Interviewer: How does a binder grip two helices and their adjoining loops, where exposed aromatic and aliphatic side chains lie among polar groups and lysines? The target is profilin from Takifugu, and the binder is a nanobody.

Target sequence: MSWDGYITNLTSKDADGSQVIEHAAIWGREPLSVWATSEGFNIKEEELRQLLGDRQELFVKGVRVAGEKCVLIKDELDLEGSDIMNLRTQKNSEGNLFFLSIGKTTKTFVIVKGSATAQGGQVADKLFKTVQYLKTVKF

Starting nanobody: QVQLVESGGGLVQAGGSLRLSCAASGSNIRDLFPGWYRQAPGKQRELVAAIISDDKINYADSVKGRFTLSRDNAKNTVYLQMNSLKPEDTAVYYCNVFGNDLYWGQGTQVTVSS

Structure prediction before any mutation:
Amino acid sequence: MSWDGYITNLTSKDADGSQVIEHAAIWGREPLSVWATSEGFNIKEEELRQLLGDRQELFVKGVRVAGEKCVLIKDELDLEGSDIMNLRTQKNSEGNLFFLSIGKTTKTFVIVKGSATAQGGQVADKLFKTVQYLKTVKF
Amino acid sequence: QVQLVESGGGLVQAGGSLRLSCAASGSNIRDLFPGWYRQAPGKQRELVAAIISDDKINYADSVKGRFTLSRDNAKNTVYLQMNSLKPEDTAVYYCNVFGNDLYWGQGTQVTVSS
């Protein structure tokens, strides 16, 4: 499916050779269904529904995304002009944590997981470009 | 670095036709998502047509049936065929492509006289 092109663009290296986003997925909103995803980034429909649910529960209890336990950092998913929720994994046994973001467009949710060296702002900023583009083209 | 050069704009009578071209360099348009936008004086830039995926093109309601977006990957060029032009189609037309980033052309003026 040509939606894989967005996954490729999101996960590709930037001009300076760095890879900000390691994994990406695009889900249609109605019905809620996966349109494209990077290899091994297996978000369950149940996980996404929890992400879209009660924000106080996410903040208190966390949520799993592709099986990884995450905590909510900032929720602007329903704030027009931002449309992004930011999350962070727990540190793994190697001391690494990963930033994740989910963006809402007219017809999709776009979910991304940063590389081990990417900062949350870098991840969110790269996602934001795709979110704004898709909104511009009415998707 | 992607560079885009629009051409084909000009003055045309209402009911006439124009074909805009957008030649890309620095990347292959087959790997990008091209589109056409327009901005009339005092108005916000608005979508005209965009390739969303290989088999899906989204058109603004105001141009459906009159405008056709196409691309020629071998020439690395995207086109906008504009038929049955109306005075309200008068605007600067911009092509763009989306990939890792969004790249814009400098624009070409289309003026439709009555």
């Amino acid at each position: 499916m040509s939606w894989d092109g967005y996954i490729t663009n999101l996960t590709s290296k930037d001009a300076d050779g760095s890879q900000v986003i390691e994994h990406a997925a695009i889900w249609g909103r109605e019905p809620l269904s996966v349109w494209a995803t990077s290899e091994g980034f297996n978000i369950k429909e149940e996980e996404l529904r929890q992400l879209l649910g009660d924000r106080q529960e996410l903040f208190v209890k966390g949520v799993r995304v592709a099986g990884e336990k995450c905590v909510l950092i900032k929720d602007e998913l329903d704030l027009e002009g931002s449309d992004i929720m930011n999350l962070r994994t727990q540190k793994n046994s190697e001391g690494n944590l990963f930033f994740l973001s989910i963006g809402k467009t007219t017809k999709t949710f776009v979910i991304v997981k940063g590389s081990a060296t990417a900062q949350g702002g870098q991840v969110a900023d790269k996602l934001f470009k795709t979110v704004q583009y898709l909104k511009t083209v009415k998707f | 670095q992607v560079q885009l050069v629009e051409s084909g704009g000009g003055l045309v009578q209402a009911g006439g036709s124009l074909r805009l071209s957008c030649a890309a360099s620095g990347s292959n348009i087959r790997d990008l998502f091209p589109g056409w936008y327009r901005q009339a004086p005092g108005k916000q830039r608005e979508l005209v047509a965009a390739i969303i995926s290989d088999d899906k093109i989204n058109y603004a309601d105001s141009v459906k049936g009159r405008f056709t977006l196409s691309r020629d990957n071998a020439k690395n060029t995207v086109y906008l065929q504009m038929n049955s032009l109306k005075p309200e189609d008068t605007a600067v037309y911009y092509c763009n492509v989306f990939g890792n980033d969004l790249y814009w052309g400098q624009g070409t003026q289309v003026t439709v006289s009555s």

Designer: It has to cover the nonpolar surface while leaving polar groups with partners or water. All the structures and binding effects here are computed, not measured. Numbering runs sequentially along each chain, without an antibody scheme.

Interviewer: Mutations are in the nanobody, and each candidate is compared with the template, the best design so far. What happens with p.Pro34Lys in CDR1 and p.Asp54Phe in CDR2?

Designer: The pair is predicted to weaken binding greatly, leaving no reliable pose. Pro34 has no lasting target contact and Asp54 only grazes the target's Ser2, so contacts explain little. Losing proline's rigidity may disturb the loop.

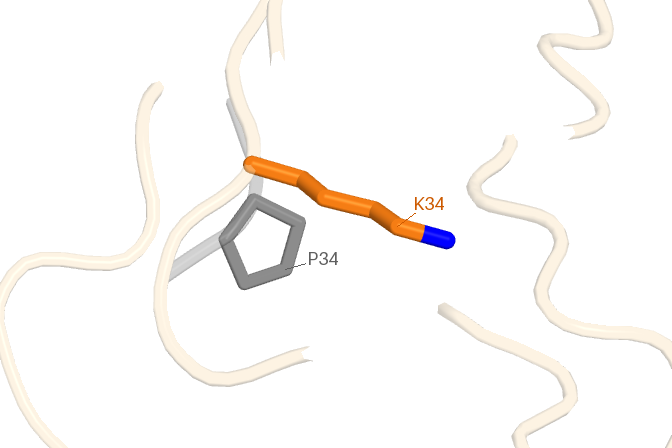
The site of p.Pro34Lys, with no target residue near enough to draw; close-ups show old side chains in gray, new ones in orange and target residues in blue. Only one of the repeated predictions is pictured each time, with dashes for its possible hydrogen bonds; only those that persist from model to model count as bonds in the text.

Interviewer: What about p.Phe33Thr with p.Ile52Thr?

Designer: The calculation strongly disfavors them and finds no convincing complex. Phe33 in CDR1 lies against the target's Gly5, Tyr6 and Tyr133, and Ile52 in CDR2 against its Trp3, Val137 and Phe139. Small, polar threonines probably cover these hydrophobic patches poorly, though either could be responsible.

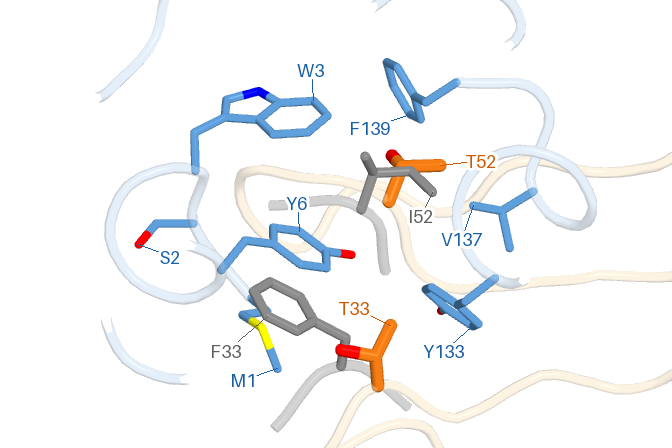
p.Phe33Thr and p.Ile52Thr, with target Trp3, Tyr6, Tyr133, Val137 and Phe139.

Interviewer: And p.Phe98Ile with p.Gly99Leu, in CDR3?

Designer: Affinity is expected to fall sharply, with no dependable pose. Phe98 spans the target's Tyr6, Lys129, Thr130 and Tyr133, while Gly99 brushes its Asn9. Losing the ring or crowding the glycine site could each explain this.

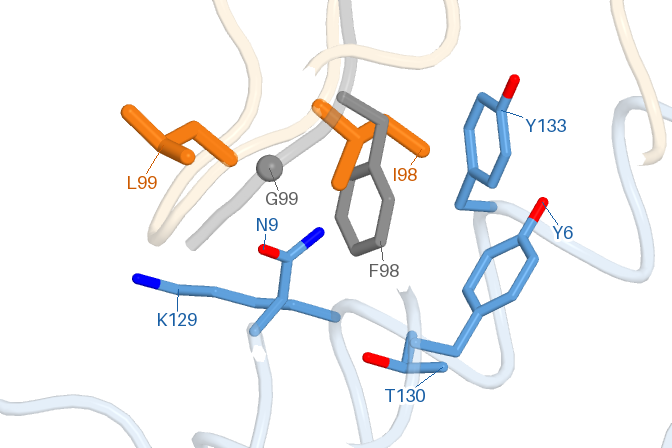
p.Phe98Ile and p.Gly99Leu superimposed on the template, near target Tyr6, Asn9 and Tyr133.

Interviewer: How does p.Ile52Trp fare?

Designer: It is predicted to weaken binding severely. The nanobody docks differently, with Trp52 against the target's Asp125 and Phe128. The indole is presumably too large for the space among target Trp3, Val137 and Phe139.

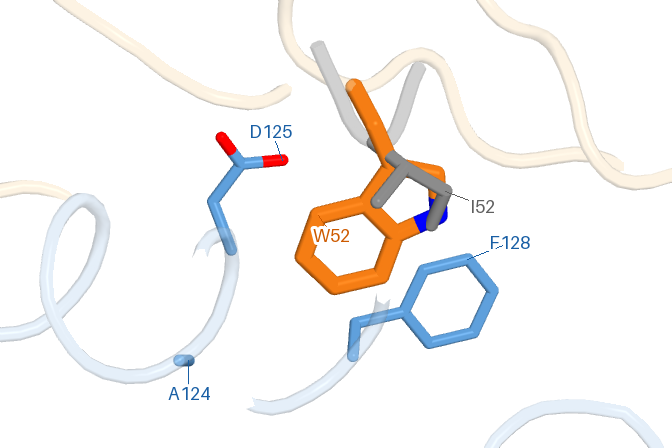
p.Ile52Trp with the designs superimposed, beside target Ala124, Asp125 and Phe128.

Interviewer: And p.Ile52Val?

Designer: The calculation favors it, and it becomes the template. Valine keeps the same hydrophobic partners and the backbone hydrogen bond to target Tyr6, while the binder's Asp54 gains a backbone-to-backbone hydrogen bond with target Ser2. One less carbon may let CDR2 settle closer.

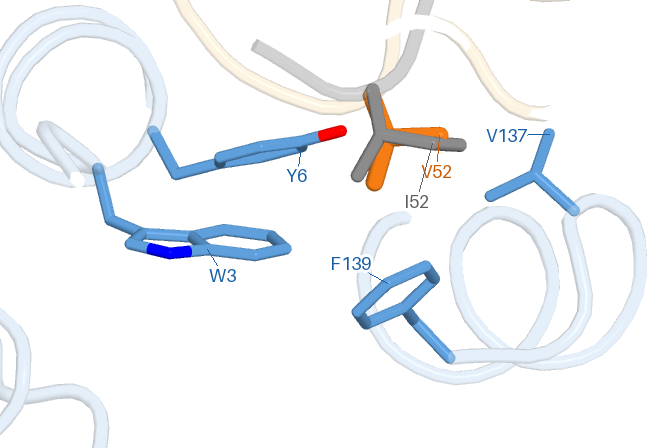
p.Ile52Val among target Trp3, Tyr6, Val137 and Phe139.

Interviewer: What do p.Val52Leu and, in CDR3, p.Asp101Trp do?

Designer: They are expected to reduce affinity greatly. Leu52 keeps target Val137 and Phe139 but loses Trp3, and the binder's Ser53 and Asp54 lose their hold on Trp3 and Ser2. Trp101 hardly reaches target Lys129, with which aspartate forms a salt bridge. Both changed branching and lost charge may contribute.

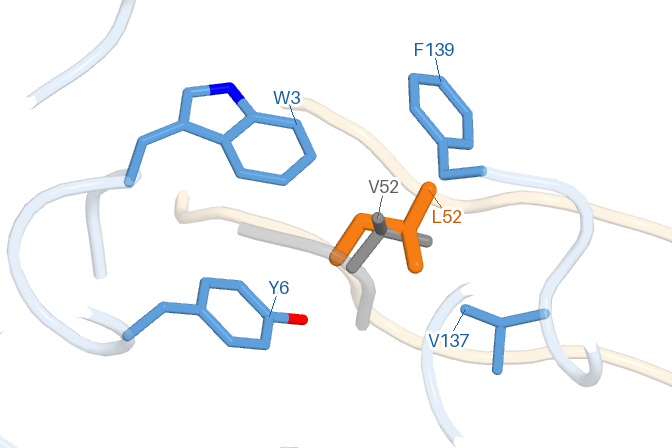
p.Val52Leu with target Trp3, Tyr6, Val137 and Phe139.

Interviewer: What of p.Ala50Lys in CDR2 with p.Phe98Tyr?

Designer: This candidate is heavily disfavored by the calculation and has no trustworthy pose. Ala50 rests on target Val137, an awkward neighbor for a long, charged chain. Tyrosine adds a hydroxyl to a well-surrounded ring, but its effect cannot be separated.

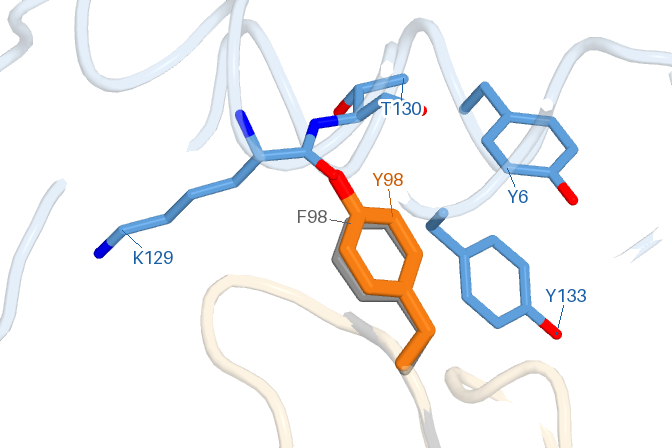
p.Phe98Tyr superimposed on the template, with target Tyr6, Lys129, Thr130 and Tyr133.

Interviewer: And p.Arg30Ser in CDR1 with p.Gly99Asn?

Designer: Together they are predicted to strengthen binding, and both join the template. Position 30 makes no persistent contact either way, and Asn99, like glycine, only skims target Asn9. The binder's Asn100, however, trades its hydrogen bond to target Ser12 for packing against Asn9 and a bond to its backbone. The bond between binder Asp54 and target Ser2 disappears. CDR3 may be better seated, but neither mutation can claim the credit alone.

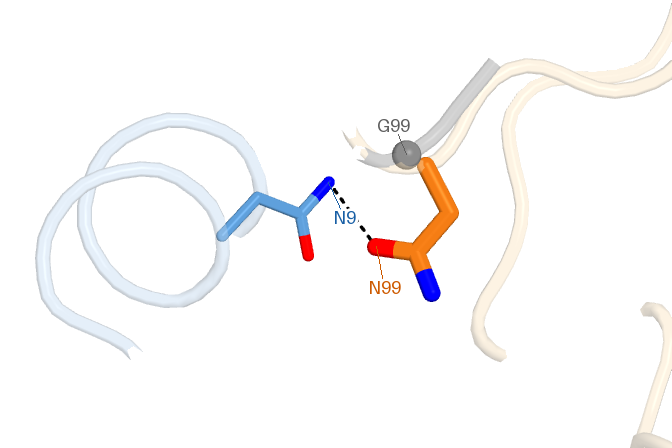
p.Gly99Asn beside target Asn9.

Interviewer: How about p.Ser53Leu in CDR2 with p.Asn100Thr in CDR3?

Designer: The calculation disfavors them. Leu53 adds target Ser2 to its contact with Trp3. Thr100 gives up the bond to target Asn9's backbone but reaches Leu10 and hydrogen-bonds to Lys126. Meanwhile, the binder's Leu47, Val52 and Asn58 lose their packing on Val137, Trp3 and Phe139, respectively. Local gains seem to cost the wider fit.

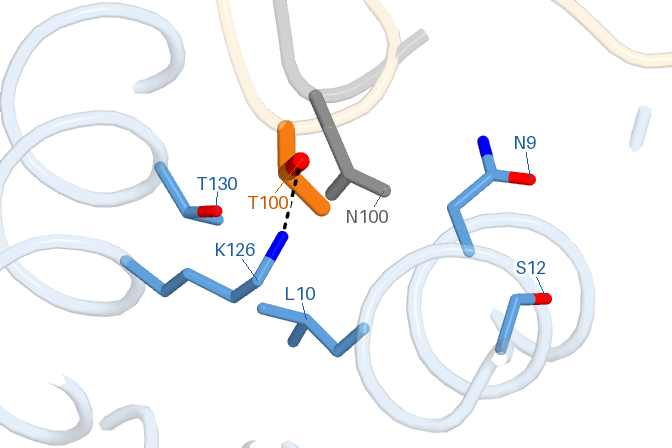
p.Asn100Thr with target Asn9, Leu10, Ser12, Lys126 and Thr130.

Interviewer: What does p.Phe98Met do alone?

Designer: It is expected to reduce affinity drastically, and no credible pose remains. Methionine is hydrophobic but flexible, and probably cannot replace a flat ring against the target's Tyr6 and Tyr133.

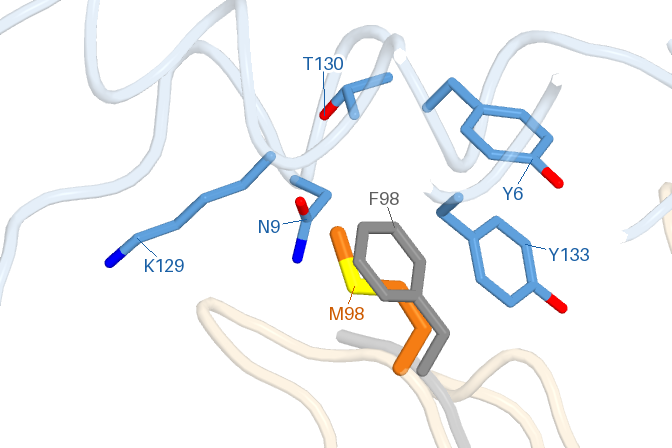
p.Phe98Met with target Tyr6, Asn9, Lys129, Thr130 and Tyr133.

Interviewer: And p.Lys56Val in CDR2?

Designer: Predicted binding is essentially unchanged, so the template keeps lysine. Both residues lean on target Phe139, suggesting that this contact uses lysine's hydrocarbon stem and does not need its charge.

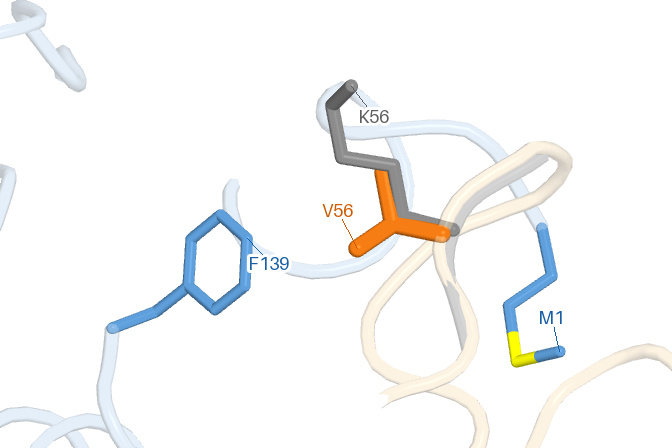
p.Lys56Val near target Met1 and Phe139.

Interviewer: What about p.Ala50Leu?

Designer: This is predicted to weaken binding markedly, with no well-defined complex. Leucine suits target Val137 chemically, so size is the likely problem: there seems to be room for little more than alanine's methyl.

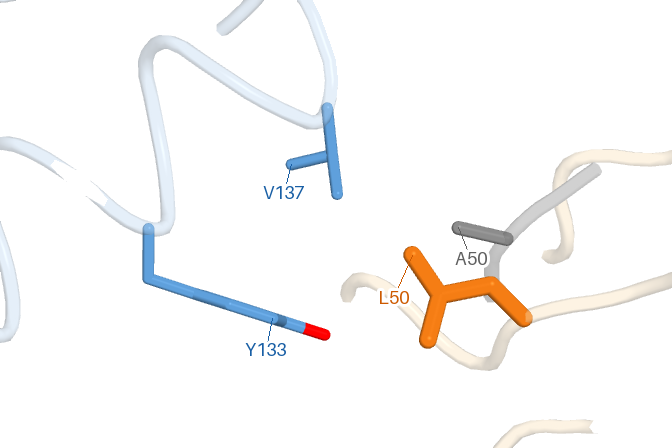
p.Ala50Leu beside target Tyr133 and Val137.

Interviewer: And p.Phe98Lys with p.Asp101Glu?

Designer: The calculation strongly disfavors the pair and cannot place the nanobody reliably. Lysine replaces the ring with a positive charge near target Lys129. Glutamate retains the charge behind Asp101's salt bridge, making lysine the likelier cause, although this candidate does not isolate it.

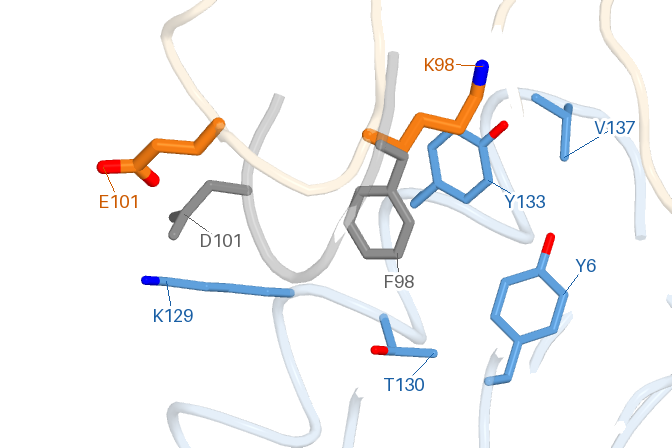
p.Phe98Lys and p.Asp101Glu superimposed on the template, near target Tyr6, Lys129 and Tyr133.

Interviewer: What happens with p.Leu32Tyr in CDR1?

Designer: It is expected to enhance affinity and is carried into the template. Neither side chain makes steady contact with profilin, yet the binder's Asp54 regains its backbone bond with target Ser2, and its Asn99 now packs against target Asn9. The effect looks indirect, perhaps through support of neighboring loops.

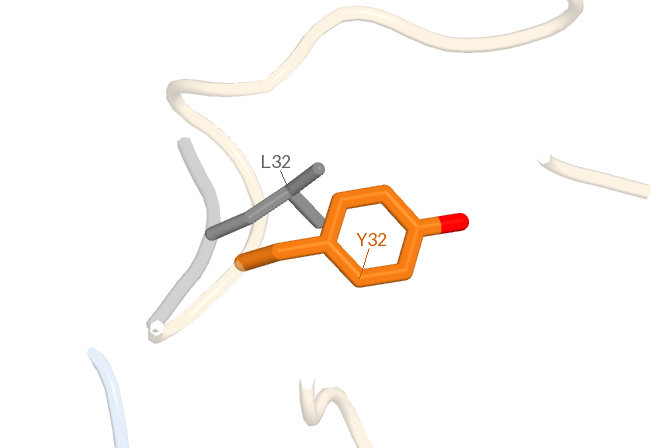
The site of p.Leu32Tyr, with no target residue near enough to draw.

Interviewer: How do p.Ala50Gly and p.Asp101Ile fare?

Designer: They are predicted to weaken binding. Glycine scarcely meets target Val137, and isoleucine forfeits the salt bridge to Lys129. The binder's Ile51 gains a backbone hydrogen bond to target Tyr133, but its Phe98 loses Tyr6 and its Asn58 loses Phe139. Either mutation could drive the decline.

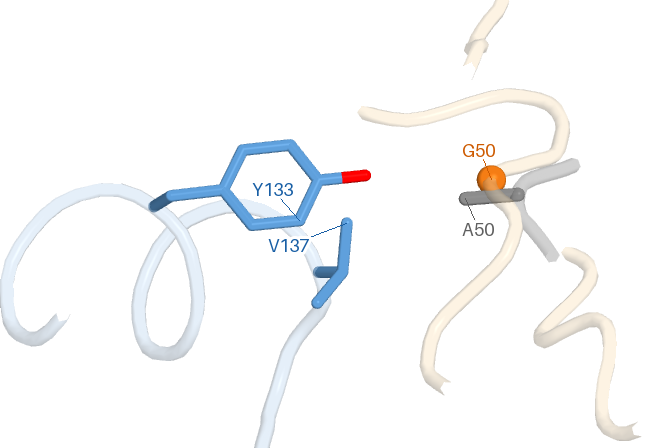
p.Ala50Gly beside target Tyr133 and Val137.

Interviewer: And p.Phe98Leu?

Designer: A large drop in affinity is expected, without a secure pose. As with methionine, hydrophobicity alone appears insufficient to span target Tyr6, Lys129, Thr130 and Tyr133.

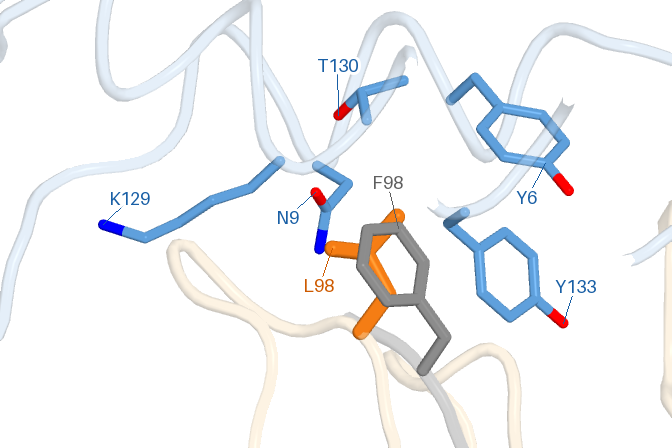
p.Phe98Leu with target Tyr6, Asn9, Lys129, Thr130 and Tyr133.

Interviewer: What about p.Asn58Asp in CDR2 with p.Asp101Glu?

Designer: The calculation disfavors this pair. Glu101 keeps the salt bridge to target Lys129, but Asp58 loses asparagine's hydrogen bond to the Val137 backbone and its packing on Phe139. An amide can donate to a backbone carbonyl and a carboxylate cannot, which makes position 58 the likelier cause. The binder's Phe33 also loses its backbone bond to target Tyr133, and its Leu47 slips off Val137.

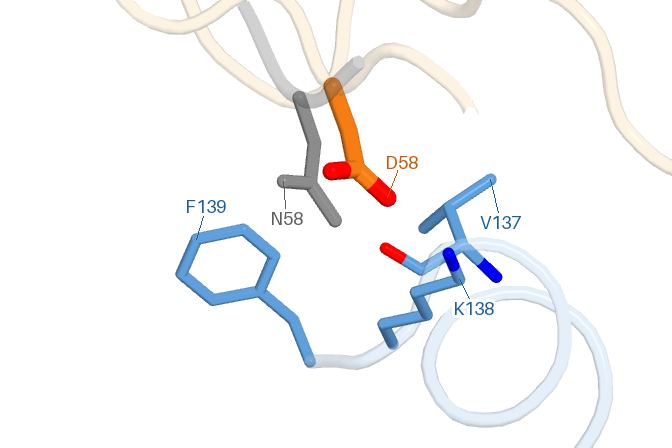
p.Asn58Asp with target Val137, Lys138 and Phe139.

Interviewer: Which design comes out best overall?

Designer: The one carrying p.Arg30Ser, p.Leu32Tyr, p.Ile52Val and p.Gly99Asn. It is predicted to bind far more strongly than the starting nanobody, and its interface is modelled with confidence.

Final sequence: QVQLVESGGGLVQAGGSLRLSCAASGSNISDYFPGWYRQAPGKQRELVAAIVSDDKINYADSVKGRFTLSRDNAKNTVYLQMNSLKPEDTAVYYCNVFNNDLYWGQGTQVTVSS

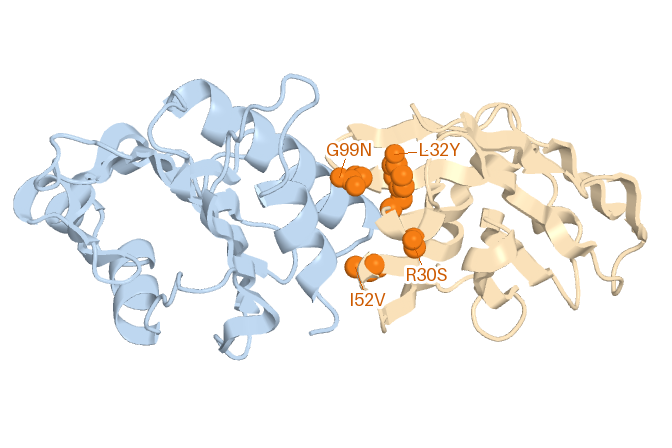
The final complex, with profilin pale blue, the nanobody pale orange and the mutated side chains as orange spheres.

Interviewer: So what does this target want from a binder?

Designer: The predictions favor phenylalanines at binder positions 33 and 98 against the target's Tyr6 and Tyr133, with the firmer evidence at 98. They favor compact hydrophobic residues at the target's termini: Ala50 on Val137, and Val52 among Trp3, Val137 and Phe139. Binder Tyr37, Leu47 and Leu102 extend the packing, though they are never varied.

Around that core, the favored design has Asn58 bonded to the target's Val137 backbone, Asn99 and Asn100 bonded to its Asn9, and an acid at 101 paired with its Lys129. Position 56 accepts lysine or valine, and Tyr32 appears to help without direct contact. The predictions argue against bulk at 50 or 52 and nonaromatic residues at 98 and, less certainly, against losing the amide at 58 or the negative charge at 101.